# Reading a Binder Against a Tail Fiber Protein

The target is a tail fiber protein, possibly one domain of it: MPASYDRKRRIGAIKREAGTIAAFIQDGDFFQWKTPTLDVTTISTTDTLRTIRVPAGLPILARIVVQIANTGGAVTNTNHWDPALGTSLPSAPTGFGQDFVNTAVSQAFSRGMDVRTNSAGQIYNSSTSSAFTSYSISTQGYFDMRGRLY

The starting binder, a minibinder of 67 residues: GWINIWLEGGRGFDTPRVIQKAFKAAIKYAEENPADDEDDDVLILPFNSDDDEDLKPVPLEAPRELQ

This is the structural model for those sequences.
């Protein structure tokens, strides 16, 4: 049997959920959810892995929106980072640190950011305090290189 | 769960038509093979160069045919 021409290459993914297939819009490498969901509603002062709505099986660069509403009376920062950088948030301002700084005024904020997941679709999050009334991560979409590095 | 879609065979860049056919095949597979929402799957599709002759330039902007 001659050697098969069997180099495999990933072209993307679809998500089966709730008996259907989640709808998306593809723009090159970016896969945008047509109807984003609230993927994570929990944050604490403990650095914790959180699953977001991106393919599993390889690290994925996700575009997320984070929303937080603080109670006022304390500065509350949130942090979101790639688990490959460590199980704890590295100190220092370069490449990491506080991605959301809140004042002691009761307010709601939202912010978009890109963050890479591990191969299980997870990122770390944590906050500097619990002085907030709500928190969420919604995944807008993700970048899937689909094996073009070959 | 997720269905990761792979192509096997060939050496060139895949055309938009081949990629579109692969996504359509994955959707048909998912419809014919119900599974728990928590089950992830990997679908490996053979590359077929004969399909390139039917190429039509239809970008995958809107997955209306997906659901």
């Amino acid at each position: 049997m001659p050697a098969s021409y069997d180099r495999k290459r990933r072209i993307g993914a679809i998500k089966r959920e709730a008996g259907t297939i989640a709808a998306f819009i593809q723009d090159g490498d970016f896969f945008q959810w047509k109807t984003p969901t609230l993927d994570v509603t929990t944050i604490s002062t403990t650095d914790t892995l959180r699953t977001i709505r991106v393919p599993a099986g390889l690290p994925i660069l996700a575009r997320i929106v984070v929303q937080i509403a603080n109670t006022g009376g304390a500065v509350t920062n949130t942090n979101h980072w790639d688990p490959a950088l460590g199980t704890s948030l590295p100190s220092a301002p370069t490449g990491f640190g506080q991605d959301f700084v809140n004042t002691a005024v009761s307010q709601a904020f939202s912010r978009g950011m890109d963050v890479r997941t591990n191969s299980a679709g997870q990122i770390y999050n944590s906050s500097t305090s619990s002085a907030f009334t709500s928190y969420s991560i919604s995944t807008q979409g993700y970048f899937d290189m689909r094996g073009r590095l070959y | 769960g997720w269905i990761n879609i792979w192509l096997e065979g060939g050496r060139g860049f895949d055309t938009p038509r081949v990629i579109q056919k692969a996504f359509k095949a994955a959707i048909k597979y998912a419809e014919e093979n119900p599974a728990d929402d928590e089950d992830d799957d990997v679908l490996i599709l053979p590359f077929n160069s004969d399909d390139d002759e039917d190429l039509k330039p239809v970008p995958l902007e809107a997955p209306r045919e997906l659901q």

Every statement about binding here is inferred from computed structures; nothing was measured.

## The loop after the helix

Problem: Call the best design so far the parent; for now, that is the starting binder. Residue 37 sits in the loop that follows the binder's helix. Does p.Asp37Ser favour binding or disfavour it?

Solution: It is predicted to disfavour it, so the parent stays. In the parent, Asp37 rests against target Glu17, and its side chain hydrogen-bonds to the backbone of target Ala18. Ser37 holds no lasting contact with the target. Serine can also hydrogen-bond, but it is shorter and uncharged, which may be why it fails to replace the aspartate.

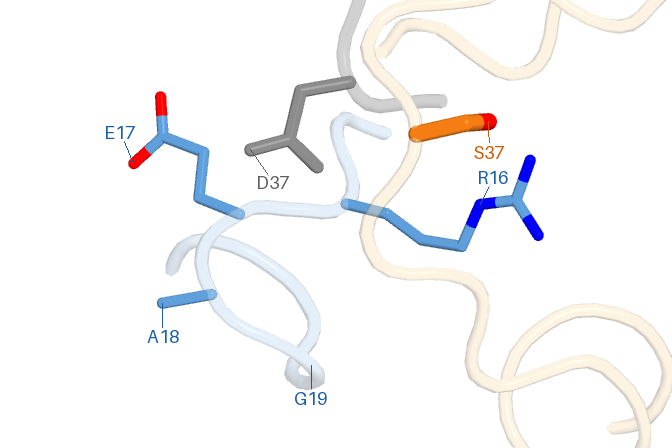
Close-up of p.Asp37Ser near target Arg16, Glu17, Ala18 and Gly19, with the old side chain gray, the new one orange and the target's residues blue. Here and below, any dashes link polar atoms that lie close in one sampled model; some don't hold up in repeat predictions, and the text doesn't count them.

Problem: Stay in this loop, two residues earlier. Imagine a version of the parent that differs only by p.Ala35Pro. How would its affinity for the target compare?

Solution: Comparable affinity is predicted, roughly unchanged, and the parent is kept. Ala35 only grazes target Arg16, and Pro35 has no lasting contact, so little is lost at the site itself. Elsewhere, binder Ile27 gains contact with target Ile14 while binder Ile3 lets go of Arg16. These small shifts may simply offset each other.

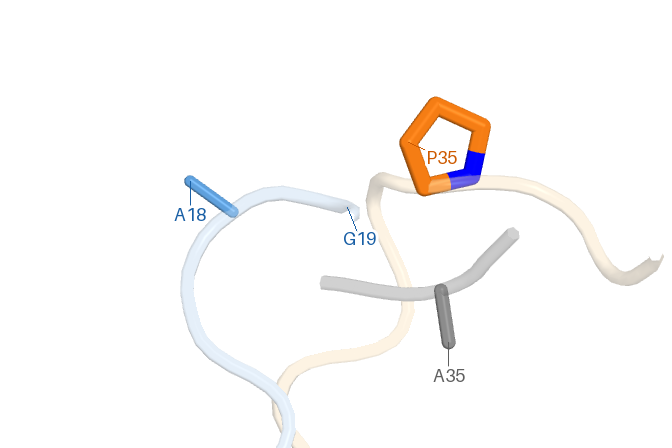
Close-up of p.Ala35Pro near target Ala18 and Gly19, with the old binder laid onto the new pose.

## The helix face

Problem: Now move to the helix, where residue 23 faces the target. Is the p.Phe23Gln mutant worse at binding than the parent?

Solution: Yes, far worse by prediction, and the parent is unchanged. Phe23 lies against target Ile11, Gly12, Ile14, Phe24 and Phe31, a largely greasy patch. With Gln23 the model offers no placement reliable enough to read contacts from. A likely reason is polarity: glutamine's amide gains little from nonpolar neighbours.

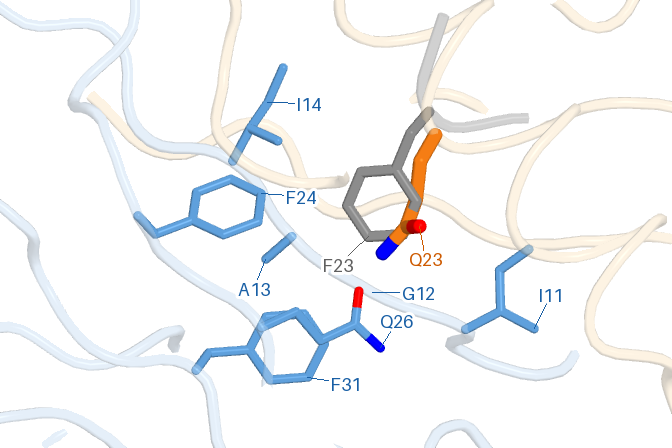
Close-up of p.Phe23Gln, with target Ile11, Gly12, Ile14, Phe24 and Phe31 among the residues drawn.

Problem: One turn further along the helix is residue 27. Does p.Ile27Ala favour binding or disfavour it?

Solution: Neither, it seems; the predicted binding is about the same, and the parent stays. Ile27 sits against target Ile21. The smaller Ala27 just brushes Ile14 and Ile21. Meanwhile the backbone of binder Asp39 picks up a hydrogen bond to target Arg16, which may make up for the lost greasy surface.

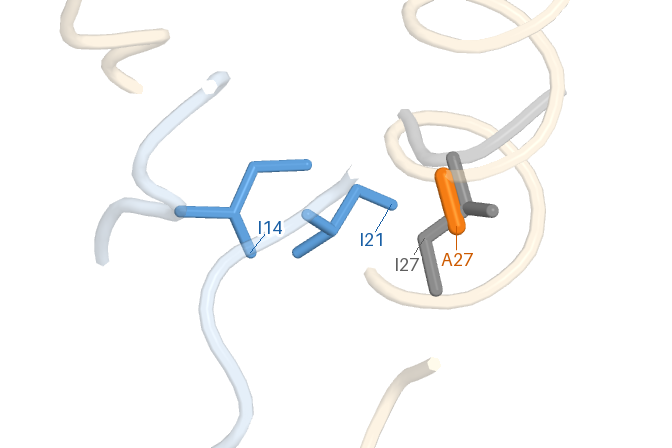
Close-up of p.Ile27Ala beside target Ile14 and Ile21.

## The first strand and the turn behind it

Problem: The binder's first strand runs alongside a strand of the target, and residue 2 is near its beginning. Imagine a version of the parent that differs only by p.Trp2Leu. How would its affinity compare?

Solution: Much lower affinity is predicted, so the parent holds. Trp2 covers target Ala13, Ile14, Lys15, Trp33, Val54, Pro55 and Tyr142, and its side chain hydrogen-bonds to the backbone of Val54. With Leu2 the modelled pose is too uncertain to interpret. Leucine is greasy, but it is smaller, not aromatic and unable to make that hydrogen bond, which plausibly accounts for the drop.

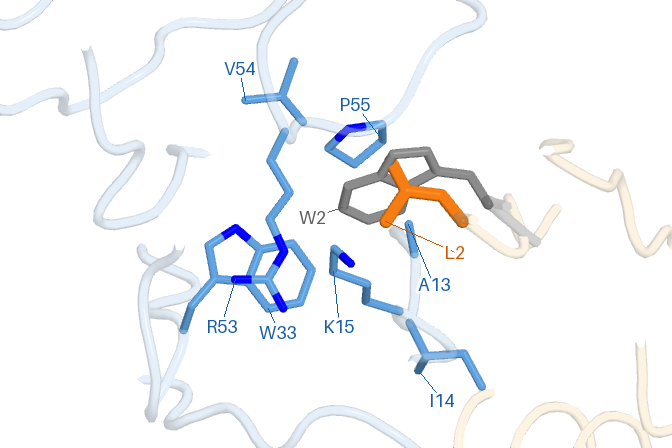
Close-up of p.Trp2Leu, with target Ile14, Lys15, Trp33, Val54 and Pro55 among the residues drawn.

Problem: Past the end of the strand, residue 11 lies in the loop leading to the helix. Is the p.Arg11Gln mutant worse at binding than the parent?

Solution: No, the two are predicted to be comparable, and the parent is retained. Arg11 makes only slight contact with target Tyr5, and Gln11 makes none that lasts. The swap removes a positive charge, but from a side chain that was contributing little to the modelled interface.

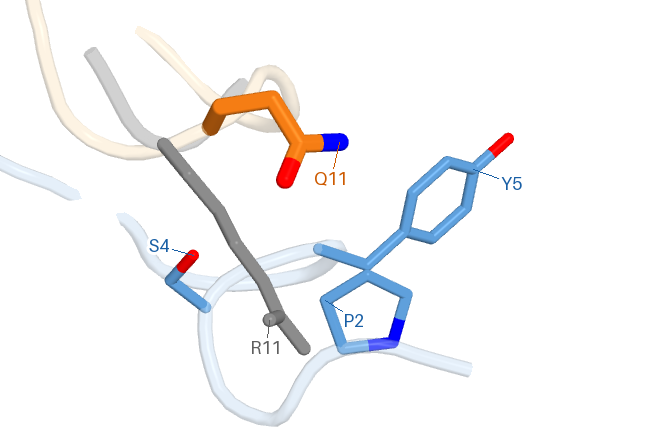
Close-up of p.Arg11Gln near target Pro2, Ser4 and Tyr5.

Problem: Return to residue 2 with a different replacement, one that keeps an aromatic ring. Does p.Trp2Phe favour binding or disfavour it?

Solution: It is predicted to disfavour it, and Trp2 remains in the parent. Phe2 still lies against target Lys15, Trp33, Val54 and Pro55, and it adds Arg53. It loses Ala13, Ile14 and Tyr142, along with the hydrogen bond to the backbone of Val54. Binder Asn4 also drops its hydrogen bond to the backbone of target Ala56. Phenylalanine is smaller than tryptophan and cannot hydrogen-bond through its side chain, so an aromatic ring alone seems insufficient here.

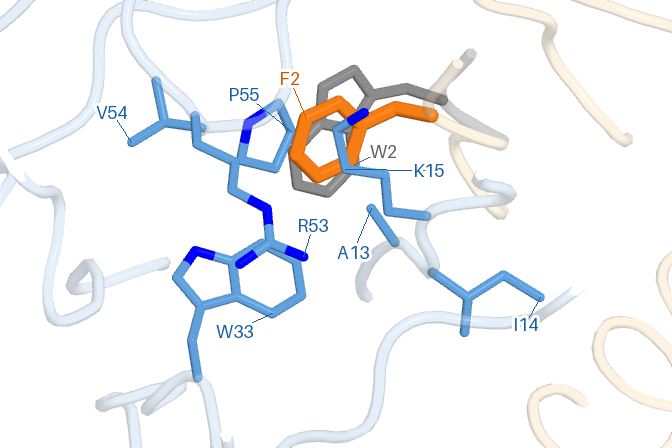
Close-up of p.Trp2Phe, with target Lys15, Trp33, Arg53, Val54 and Pro55 among the residues drawn.

Problem: Residue 7 is further down the same strand. Imagine a version of the parent that differs only by p.Leu7His. How would its affinity compare?

Solution: Much lower affinity is predicted, and the parent carries on. His7 keeps the backbone pairing with target Arg9 and the contact with Ile11, but Leu7's contact with the Arg9 side of the site is gone. So is the salt bridge between binder Asp14 and Arg9. Binder Ala30 gains contact with Arg16, evidently not enough to compensate. Histidine is more polar than leucine, which probably suits a place beside Ile11 less well.

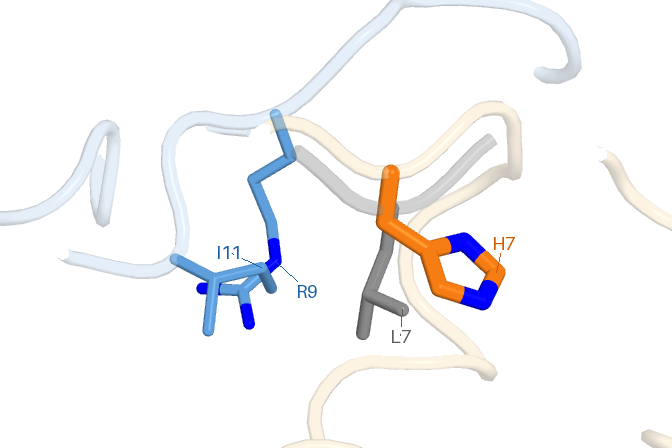
Close-up of p.Leu7His beside target Arg9 and Ile11.

Problem: Where the strand ends, residue 9 is a glycine. Is the p.Gly9Tyr mutant worse at binding than the parent?

Solution: Yes, worse by prediction, so Gly9 stays in the parent. Gly9 uses its backbone to hydrogen-bond to target Arg9. Tyr9 pairs backbone to backbone with Arg7, hydrogen-bonds to Arg9 and lies against it, while binder Leu7 loses its own contact with Arg9. On paper the new residue touches more than the old, so the contacts do not explain the result.

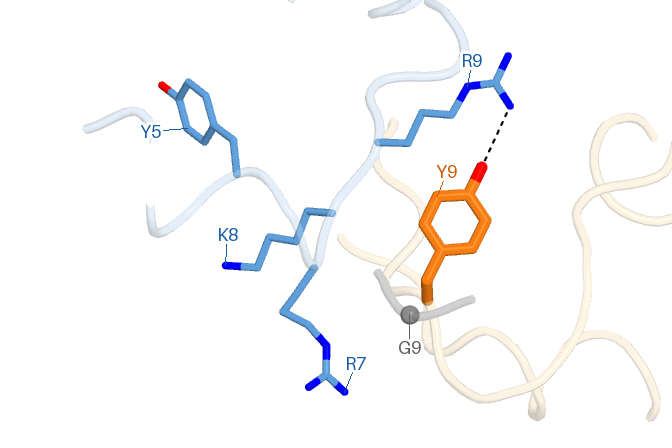
Close-up of p.Gly9Tyr near target Tyr5, Arg7, Lys8 and Arg9.

Problem: At the opposite end of the strand stands the very first residue. Does p.Gly1Arg favour binding or disfavour it?

Solution: The prediction is that it disfavours it, and the parent is not replaced. Both Gly1 and Arg1 pair backbone to backbone with target Arg16, but the swap brings one positive charge close to another. Binder Ile3 loses its contact with Arg16, and Asn4 loses its hydrogen bond to the backbone of Ala56. The backbone of Ala30 does gain a hydrogen bond to Arg16. Repulsion between like charges is the likeliest reason for the decline.

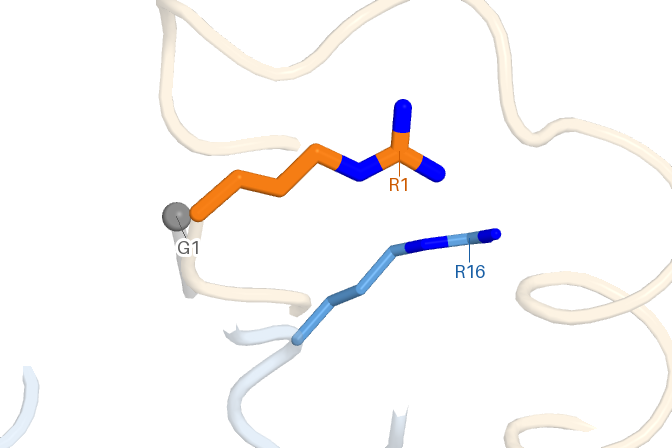
Close-up of p.Gly1Arg beside target Arg16.

## The helix face, revisited

Problem: Residue 27 returns, this time with a side chain of equal size but different shape. Imagine a version of the parent that differs only by p.Ile27Leu. How would its affinity compare?

Solution: Lower affinity is predicted, and the parent keeps Ile27. Leu27 touches target Ile21 just as Ile27 does. The only listed loss is elsewhere, where binder Ile44 no longer reaches target Lys8. That is thin evidence, and since alanine at position 27 costs nothing noticeable, the reason stays open.

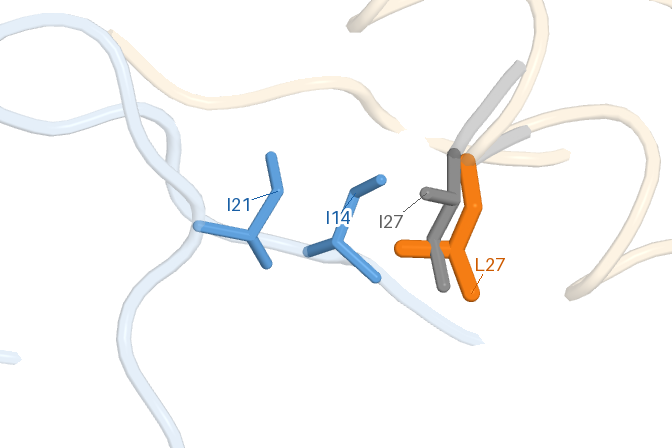
Close-up of p.Ile27Leu beside target Ile14 and Ile21.

Problem: Residue 23 also gets another replacement, an unbranched and flexible one. Is the p.Phe23Met mutant worse at binding than the parent?

Solution: No, it is predicted to be better, and it becomes the new parent. Met23 keeps target Ile11 and Gly12 but gives up Ile14, Phe24 and Phe31. Binder Ile27 now takes up contact with Ile14 and Phe24, and the backbone of Ala30 hydrogen-bonds to Arg16. Binder Ile5 loses Gly12. Methionine remains nonpolar, unlike glutamine, so it plausibly still suits this greasy patch while its neighbour covers part of what phenylalanine covered.

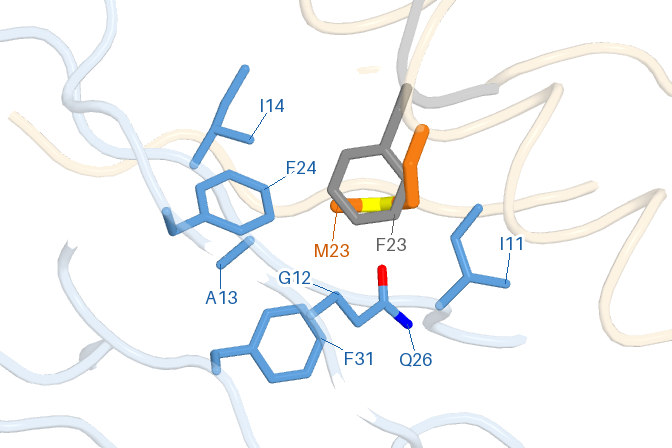
Close-up of p.Phe23Met, with target Ile11, Gly12, Ile14, Phe24 and Phe31 among the residues drawn.

## The loop before the helix and the second strand

Problem: The parent now carries Met23. Residue 14 lies in the loop just before the helix. Does p.Asp14Ala favour binding or disfavour it?

Solution: It is expected to disfavour it, so Asp14 stays. Asp14 forms a salt bridge with target Arg9, whereas Ala14 barely meets that residue. Binder Trp2 also loses target Tyr142. The missing negative charge opposite an arginine is the most natural explanation.

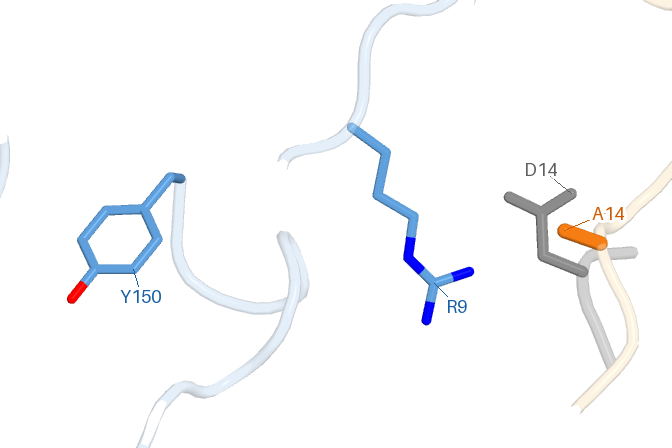
Close-up of p.Asp14Ala near target Arg9 and Tyr150.

Problem: Residue 45 belongs to the binder's second strand. Imagine a version of the parent that differs only by p.Leu45Tyr. How would its affinity compare?

Solution: Lower affinity is predicted, and the parent is kept. Neither Leu45 nor Tyr45 has a lasting contact with the target. Other binder residues even gain some: Asn4 with Arg10, Ile5 with Gly12 and Leu60 with Lys8. The contacts therefore leave this result unexplained.

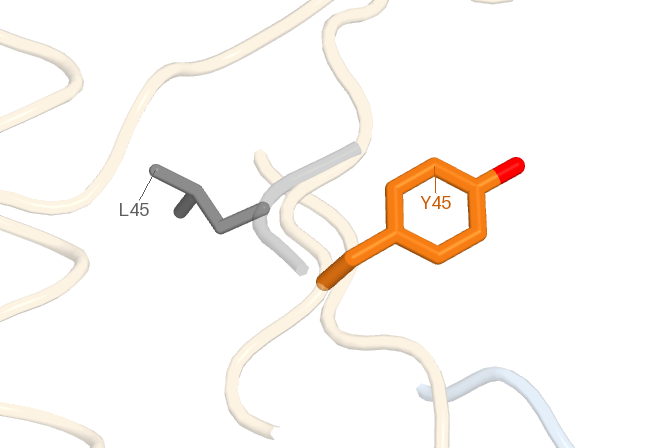
Close-up of p.Leu45Tyr, with the old binder laid onto the new pose and no target residue close enough to be drawn.

## The first strand, residues 3 and 4

Problem: Residue 4 is polar in the parent. Is the p.Asn4Phe mutant worse at binding than the parent?

Solution: No, they are predicted to be comparable, and the parent stands. Asn4 hydrogen-bonds to target Arg10. Phe4 gives that up and lies against Ala13 and Ala56 instead. Binder Ile5 gains Gly12, while Trp2 loses both Tyr142 and its hydrogen bond to the backbone of Val54. New greasy contact may roughly balance the lost polar ones.

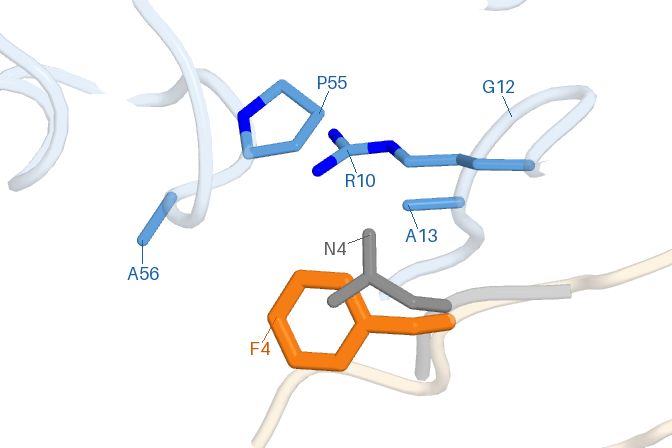
Close-up of p.Asn4Phe, with target Arg10, Ala13 and Ala56 among the residues drawn.

Problem: Its neighbour, residue 3, is an isoleucine. Does p.Ile3Trp favour binding or disfavour it?

Solution: The prediction says it disfavours it, and Ile3 is retained. Trp3 keeps the backbone pairing with target Ile14 and the contacts with Ile14 and Arg16, and binder Ile5 even gains Gly12. Nothing in the contacts accounts for the loss. Tryptophan's extra bulk is one possibility, but only that.

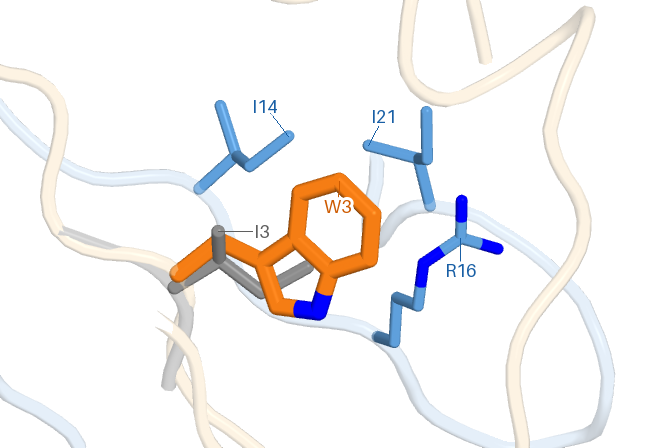
Close-up of p.Ile3Trp near target Ile14, Arg16 and Ile21.

Problem: Back to residue 4, with the same amide group on a longer side chain. Imagine a version of the parent that differs only by p.Asn4Gln. How would its affinity compare?

Solution: Higher affinity is predicted, and this mutant becomes the new parent. Gln4 keeps the hydrogen bond to target Arg10 and adds one from its side chain to the backbone of Ala56. Binder Ile5 trades Ala13 for Gly12, and the backbone of Asn33 loses its hydrogen bond to Arg16. The extra length probably helps the amide serve both partners.

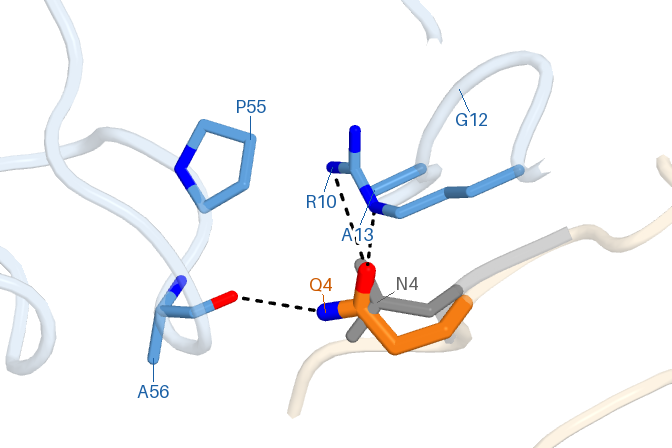
Close-up of p.Asn4Gln, with target Arg10, Ala13, Pro55 and Ala56 among the residues drawn.

## The second strand and the middle of the first

Problem: The parent now carries Met23 and Gln4. Residue 44 sits in the second strand. Is the p.Ile44Ala mutant worse at binding than the parent?

Solution: Yes, worse by prediction, so the parent is unchanged. Neither Ile44 nor Ala44 keeps a lasting contact with the target. The change shows up elsewhere: binder Phe13 loses Arg7, Lys8 and Arg9, while Leu7 gains contact with Arg9, and the backbones of Leu7 and Gly9 gain hydrogen bonds to it. Losing Phe13's contacts may matter, though the link to residue 44 is unclear.

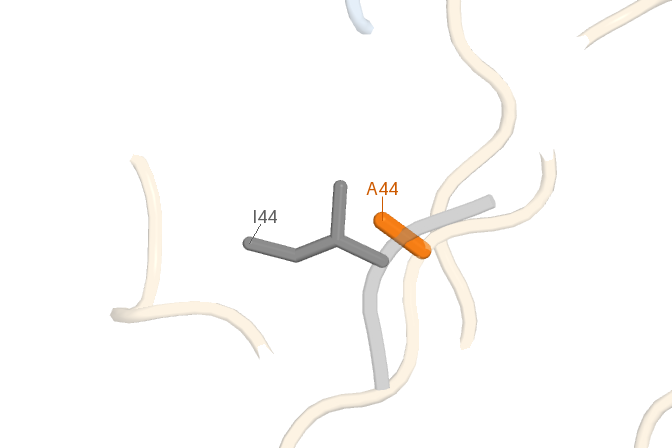
Close-up of p.Ile44Ala, with no target residue close enough to be drawn.

Problem: Residue 5 is at the centre of the first strand. Does p.Ile5Leu favour binding or disfavour it?

Solution: It is predicted to disfavour it, and the parent stays. Leu5 keeps the backbone pairing with target Ile11 and Gly12, keeps its contacts with Ile11, Gly12 and Ile14, and adds Ala13. Yet Phe13 again loses Arg7, Lys8 and Arg9, with the same gains at Leu7 and Gly9. Residue 5 itself does not explain the drop; the loss around Phe13 might.

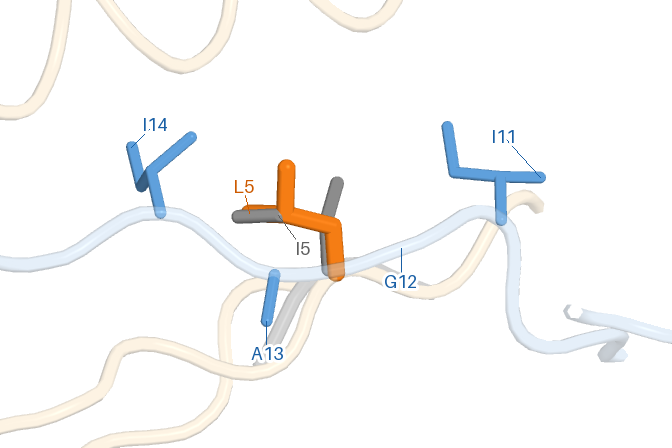
Close-up of p.Ile5Leu near target Ile11, Gly12, Ala13 and Ile14.

## The whole interface

The overall best is the starting binder with p.Asn4Gln + p.Phe23Met, predicted to bind far better than the start: GWIQIWLEGGRGFDTPRVIQKAMKAAIKYAEENPADDEDDDVLILPFNSDDDEDLKPVPLEAPRELQ

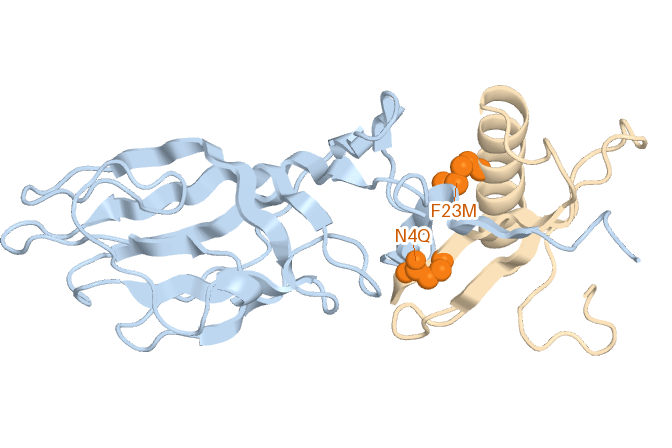
The whole final complex, with the target pale blue, the binder pale orange and the side chains that differ from the start shown as orange spheres.

## What this target wants from a binder

The modelled interface rests on the binder's first strand, residues 1 to 9, paired with target residues 7 to 16. Its helix covers a greasy patch alongside.

At position 2, the predictions favour tryptophan: large, aromatic and able to hydrogen-bond. Phenylalanine keeps part of that, leucine far less. At position 4, they favour glutamine, whose amide serves both Arg10 and the backbone of Ala56; phenylalanine merely matches asparagine. Positions 3, 5 and 7 do best with the aliphatic residues they have. Histidine at 7 is especially costly, while the penalties for tryptophan at 3 and leucine at 5 are not explained by their own contacts.

On the helix, position 23 wants a nonpolar side chain, with methionine favoured over phenylalanine and glutamine strongly disfavoured. Position 27 tolerates alanine but not leucine, for no clear reason.

Charge matters too. The target's strand is rich in arginine and lysine, so the predictions favour keeping Asp14 opposite Arg9 and avoiding a positive charge at position 1, beside Arg16. Asp37 is also worth keeping, for its hydrogen bond to Ala18. Glycine is preferred to tyrosine at position 9.

Positions 11 and 35 accept the swaps tried and carry little. Positions 44 and 45 touch the target hardly at all, yet changing them is predicted to hurt, a reminder that a residue can matter without lying at the interface.